Redesigning a minibinder for a Chloroflexota monooxygenase

The target is a monooxygenase from Chloroflexota: MKLVNVATNPVVPTPDHTGASAQEIAGPLAGAKTCIVKLGVFEPGGKSIFHIHPRSEQILYVLEGELTFMDGQRNKFTAKPGQALFVPIGEEHAAFNLGSEKAVYVAVTAPPE

The starting minibinder: SEEQRREIRRLRRRIRIVQRIIREVEAEGRNGEMPAEQAREIVAMLREMLAELRQELREAEAQ

Structure prediction before any mutation:
Amino acid sequence: MKLVNVATNPVVPTPDHTGASAQEIAGPLAGAKTCIVKLGVFEPGGKSIFHIHPRSEQILYVLEGELTFMDGQRNKFTAKPGQALFVPIGEEHAAFNLGSEKAVYVAVTAPPE
Amino acid sequence: SEEQRREIRRLRRRIRIVQRIIREVEAEGRNGEMPAEQAREIVAMLREMLAELRQELREAEAQ
Repeated sequence: MKLVNVATNPVVPTPDHTGASAQEIAGPLAGAKTCIVKLGVFEPGGKSIFHIHPRSEQILYVLEGELTFMDGQRNKFTAKPGQALFVPIGEEHAAFNLGSEKAVYVAVTAPPE
Repeated sequence: SEEQRREIRRLRRRIRIVQRIIREVEAEGRNGEMPAEQAREIVAMLREMLAELRQELREAEAQ
């Protein structure tokens, strides 16, 4: 087993996002094979485009701030600290930080994509 | 009350941020950084949220 110090892992801009970055919690650096777990940050006004994960489920668990999610059916959800959004395989979604403070969250993607 | 004034300030900040994001998404749709149809859909949903926030602000100011 490995103890992961997330704070020392590289901060990587999130693809297809503006104002969003993440550090690995569990992934290639740790030798994870069946999931990727990231500590993500959306700066105020940070956003993604609409996208899908064609083979993976995704869970986003909010630690600080708020994240607003939109799906392909015009539904909107705002997750606060202690709340999580579950995204089924192939479900279109976009995410936004509409607040004035950074949003911090844990993202689980399984299997890895 | 102080709680009411704090809520009004929170709503006004949220409105300003949503307005800024709308402008950014519109620009990204025009300049090709985002597919134009996707940008229009995001803006439409953000304008719905903006209308909701403005209604909340009116209600908070009326208390």

All structures and binding outcomes here are computed, not measured.

What does R10E do to the starting design?

Prediction: It ranks better and becomes the baseline. Arg10, in the binder's first helix, has no stable target contact, whereas Glu10 hydrogen-bonds to target Ser100, a likely source of the gain. Binder Arg20 also picks up a hydrogen bond to the target backbone at Pro44, while binder Gln38 loses one at Phe50.

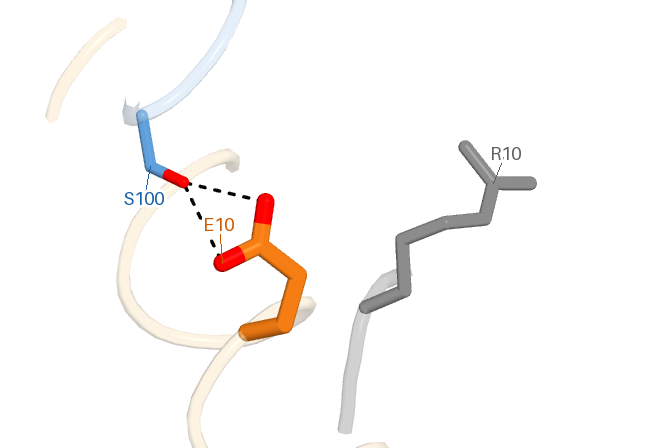
R10E near Ser100, with the old side chain gray, the new one orange and target residues blue. Here and below, any dashes link polar atoms that lie close in one sampled model; a bond that most other predictions lack is treated as absent in the text.

How does R14L+Q38Y compare with the baseline?

Prediction: It scores far below, and the binder cannot be placed reliably. Binder Arg14 forms a salt bridge with target Glu66, which leucine cannot do. Gln38, in the second helix, lies against target Phe50 and hydrogen-bonds to Glu92, where tyrosine may fit poorly. Either replacement could be responsible.

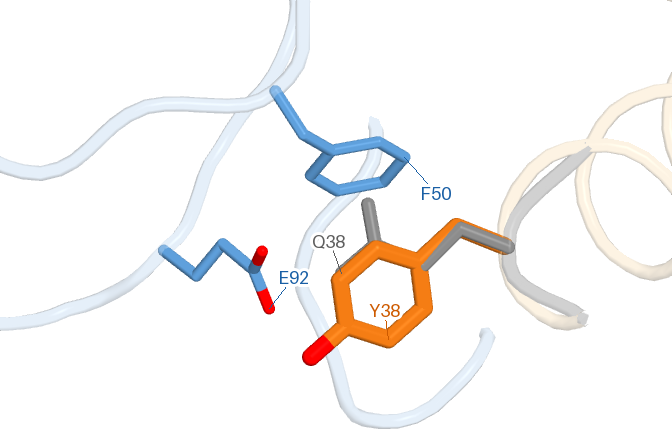
Q38Y, overlaid on the earlier pose, near target Phe50 and Glu92.

What happens with I21Y+E24D?

Prediction: Computed binding goes down sharply, leaving the binding mode uncertain. Binder Ile21 rests on target Gly45 and Phe96, where tyrosine may be too bulky. Aspartate keeps the charge of binder Glu24 but has less reach toward its partner, target Lys47.

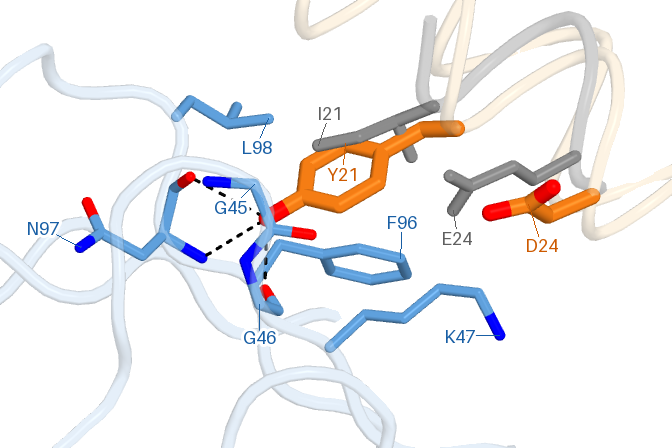
I21Y+E24D near target Gly45, Lys47 and Phe96.

Where does E10D+I17R+R20D land?

Prediction: It ranks far worse, with no dependable model of the complex. The replacements shorten the acid that bonds to target Ser100, put a charge where binder Ile17 meets target Leu98, and remove the arginine that donates a hydrogen bond to target Pro44. Their effects cannot be separated.

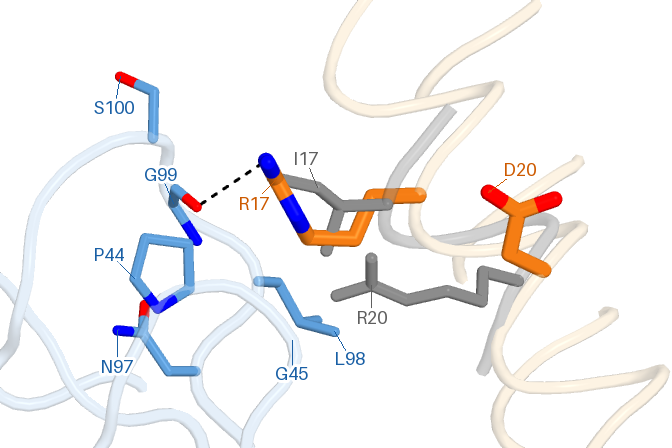
I17R+R20D near target Pro44, Leu98 and Ser100.

What is the effect of E28Y+M45E?

Prediction: The pair is far inferior by the score, and its placement is unresolved. Tyrosine cannot keep the salt bridge from binder Glu28 to target Lys47. Binder Met45 lies against target Met70 and Arg74; glutamate might suit the arginine, but a charge beside methionine is probably costly.

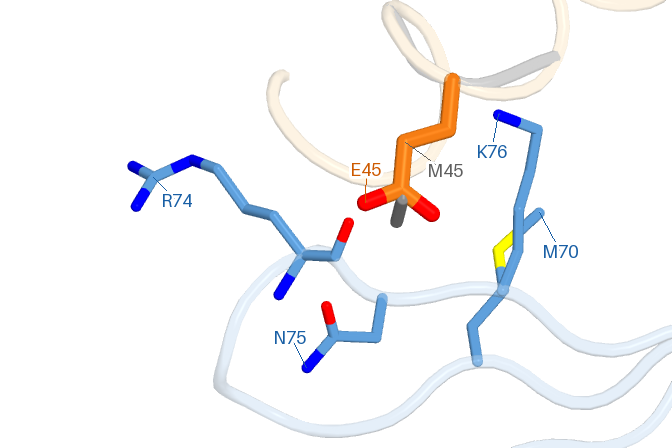
M45E, overlaid on the earlier pose, near target Met70 and Arg74.

What about E28A?

Prediction: This replacement is predicted to impair binding. The salt bridge to target Lys47 disappears, and binder Ala28 makes no lasting contact in its place. The ion pair seems useful, even though binder Glu24 also pairs with that lysine.

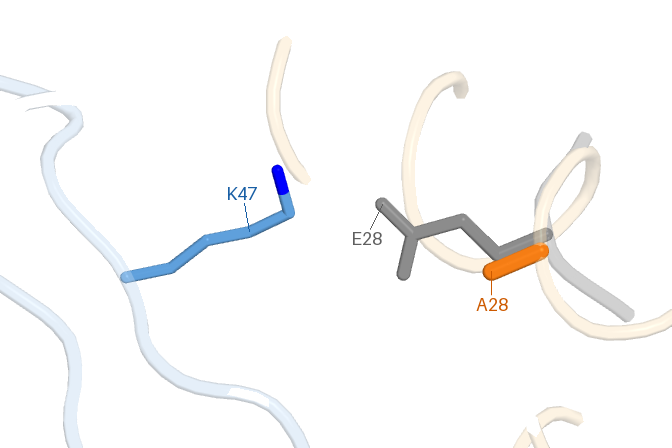
E28A near target Lys47.

How does E41D+M45F fare?

Prediction: It scores above the baseline and takes its place. Where Met45 touches target Met70 and Arg74, Phe45 spreads across Thr68, Met70, Lys76 and Phe96. A broad ring plausibly covers this largely nonpolar surface better, though no trial isolates it. The shorter Asp41 only grazes target Arg74, with which Glu41 forms a salt bridge, and target Lys76 switches partners from binder Glu48 to Glu52.

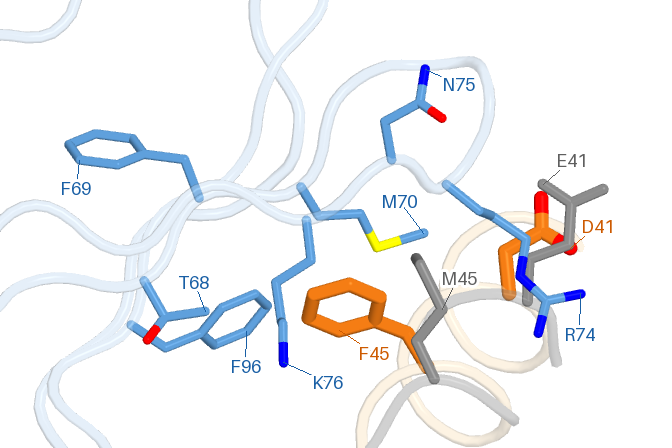
E41D+M45F near target Thr68, Met70, Arg74, Lys76 and Phe96.

What does F45P+E52L do?

Prediction: It ranks far worse, and no trustworthy pose emerges. Proline removes the ring of binder Phe45 and tends to disrupt helices, while Leu52 cannot maintain the salt bridge to target Lys76.

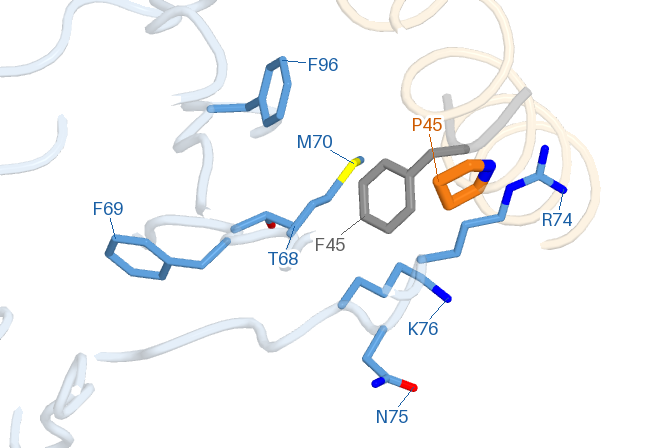
F45P near target Thr68, Met70, Lys76 and Phe96.

How does E10M+E24H+L46A score?

Prediction: Far below the baseline, with the binder's position in doubt. The binder gives up the acids that engage target Ser100 and Lys47, and alanine offers much less nonpolar surface than Leu46 presents to target Phe96 and Leu98. Any of these losses could matter.

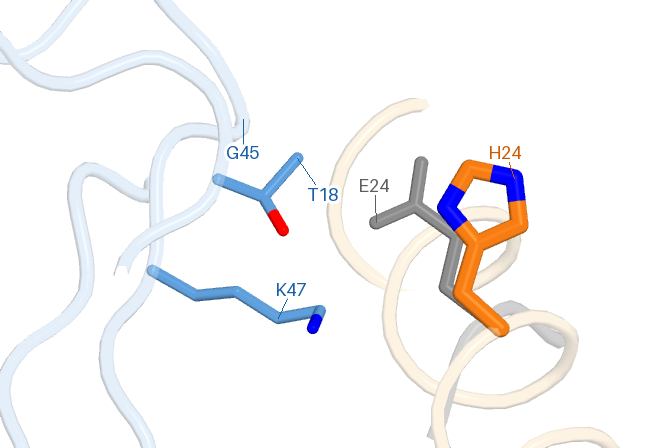
E24H near target Thr18, Gly45 and Lys47.

What comes of E28K+F45Y?

Prediction: Computed binding drops steeply, and the complex cannot be modelled with confidence. Binder Lys28 puts a positive charge where glutamate pairs with target Lys47. Tyr45 adds a hydroxyl to the ring that sits against target Met70 and Phe96, where it may lack room or a partner.

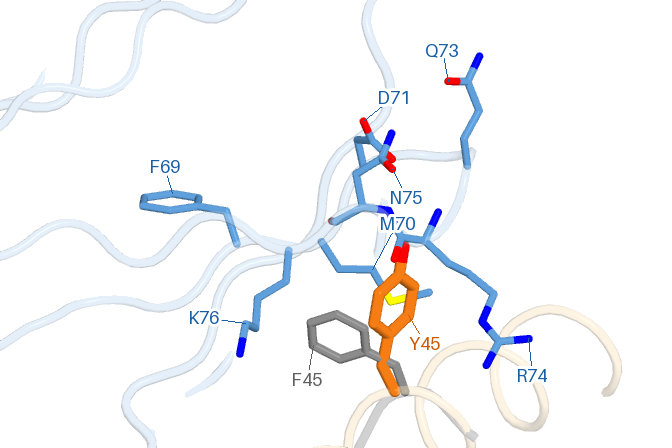
F45Y, overlaid on the earlier pose, near target Met70, Arg74 and Lys76.

And E10G+V25A+M34K?

Prediction: This set is predicted to impair binding greatly, and yields no reliable pose. Glycine loses the side chain that bonds to target Ser100 and can loosen a helix. Alanine trims binder Val25, which leans on target Lys47. Met34, in the binder's loop, only brushes target Ile49, but lysine there may bring another positive charge near Lys47.

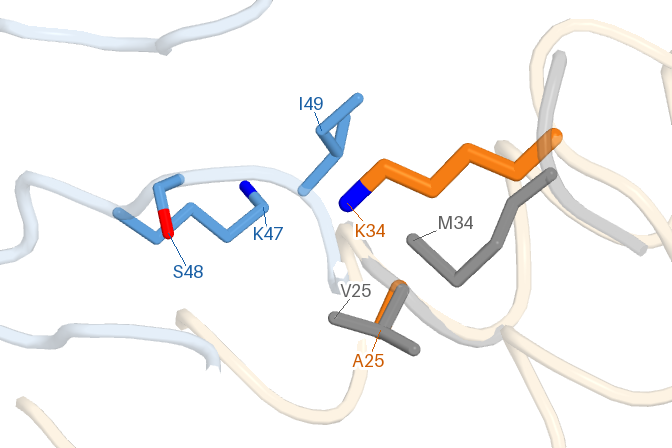
V25A+M34K near target Lys47, Ser48 and Ile49.

What happens with E10D+V18T+I21V?

Prediction: It is superior by the score, and all three replacements carry forward. Binder Asp10 keeps the hydrogen bond to target Ser100, so E10D is tolerable in this setting. Binder Val21 still meets target Gly45, while binder Thr18 has less contact with target Leu98 than valine does. On the second helix, Asp41 and Met49 settle against target Arg74 and Thr68. The fit may have shifted subtly, but the contacts offer no clear explanation.

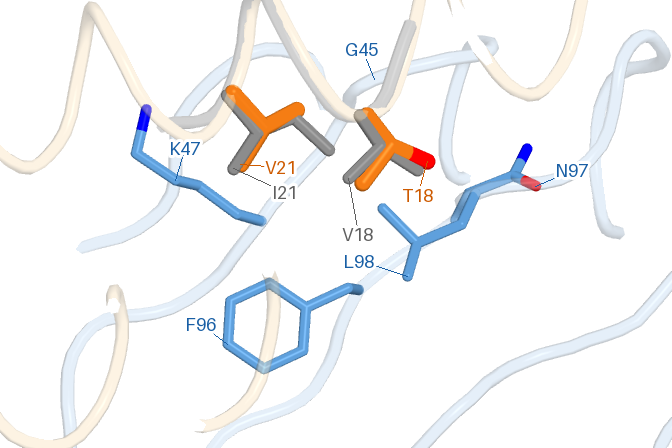
V18T+I21V near target Gly45, Phe96 and Leu98.

What does R14F do?

Prediction: It ranks far worse. Binder Phe14 rests against target Leu98 and Gly99, but the salt bridge to Glu66 is gone, as is binder Asp10's hydrogen bond to Ser100. Nonpolar contact apparently cannot substitute for the charge here, which also fits the trial containing R14L.

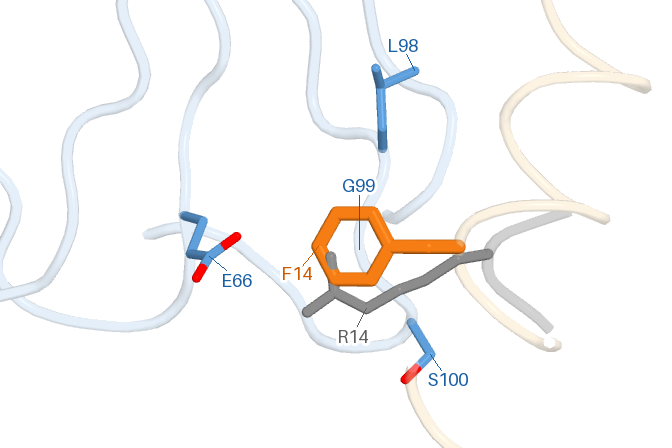
R14F near target Glu66, Leu98, Gly99 and Ser100.

Where does V21I+E24K+D41G stand?

Prediction: It scores below the baseline. Binder Lys24 touches target Thr18 and Lys47 but cannot form glutamate's salt bridge, and Gly41 gives up the one Asp41 now makes with target Arg74. These losses probably outweigh the new contact of binder Ile21 with target Phe96 and a new ion pair between binder Arg13 and target Glu101.

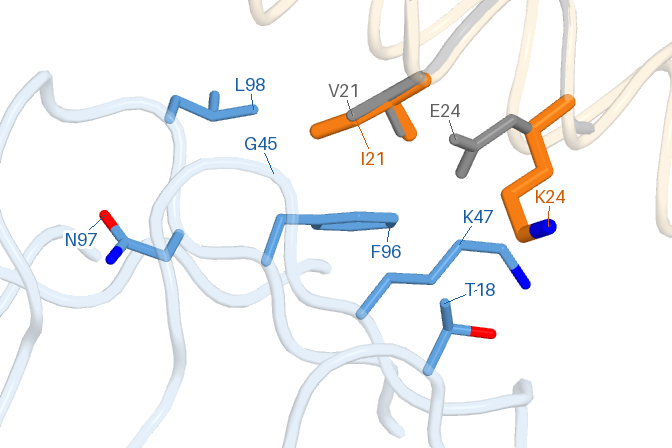
V21I+E24K near target Thr18, Gly45, Lys47 and Phe96.

What is the effect of Q38D+I42M?

Prediction: Computed binding goes up, making this the baseline. Binder Asp38 stays against target Phe50, though without glutamine's hydrogen bond to its backbone. Ile42 contacts target Phe50 and Phe96, whereas flexible Met42 reaches Met70 and Phe96. Binder Val21 also gains contact with Phe96, and Phe45 with Arg74. Closer nonpolar packing may explain the result, but neither replacement is tested alone.

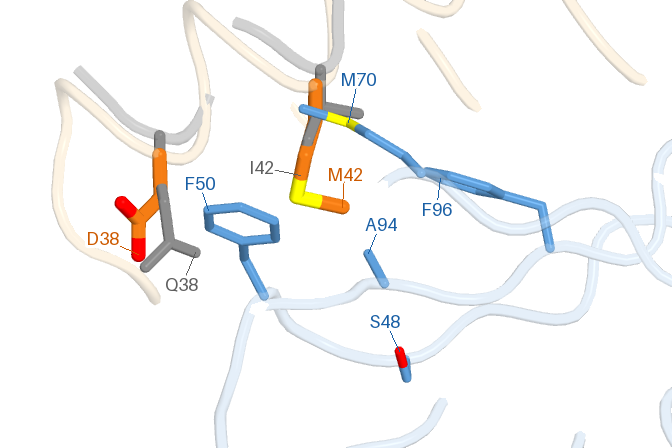
Q38D+I42M near target Phe50, Met70 and Phe96.

How does D41I+F45Y compare?

Prediction: It is far inferior by the score. Binder Ile41 trades the salt bridge with target Arg74 for contact with Phe50. Tyr45 keeps only target Met70 from phenylalanine's broad footprint, and binder Asp38 ends up near the like charge of target Glu92. Both trials with F45Y fare badly, suggesting the hydroxyl is unwelcome, although each includes another replacement.

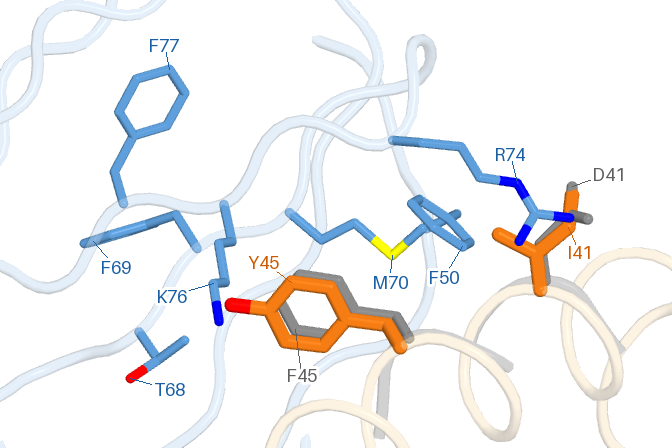
D41I+F45Y near target Phe50, Met70, Arg74 and Lys76.

The best design overall carries R10D+V18T+I21V+Q38D+E41D+I42M+M45F. It ranks far better than the start, and its interface is predicted with confidence.

Its sequence: SEEQRREIRDLRRRIRITQRVIREVEAEGRNGEMPAEDARDMVAFLREMLAELRQELREAEAQ

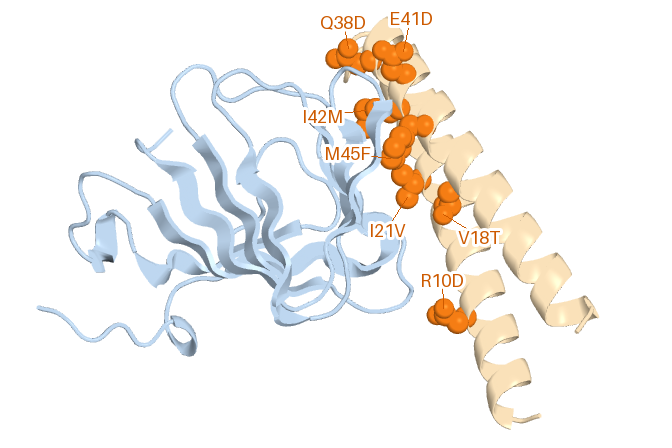
The final complex, with the target pale blue, the binder pale orange and side chains that differ from the start as orange spheres.

The predictions favor a binder that covers the target's nonpolar patch around Met70, Phe96 and Leu98. The second helix does this with phenylalanine at 45, methionine at 42 and 49, and leucine at 46. The first helix adds a compact nonpolar residue at 21, against target Gly45 and Phe96.

Around that patch, they favor matching charges and hydrogen bonds. Binder Arg14 pairs with target Glu66, Glu24 and Glu28 with target Lys47, Asp41 with target Arg74, and Glu52 with target Lys76. An acid at binder position 10 bonds to target Ser100, and binder Arg20 to the backbone of target Pro44. Single replacements support positions 10, 14 and 28 most directly.

The things to avoid are a nonpolar residue at 14 and the loss of the acid at 28. On the less certain evidence of combined replacements, the predictions also disfavor positive charges facing target Lys47, tyrosine at binder position 21, and glutamate, proline or tyrosine at 45.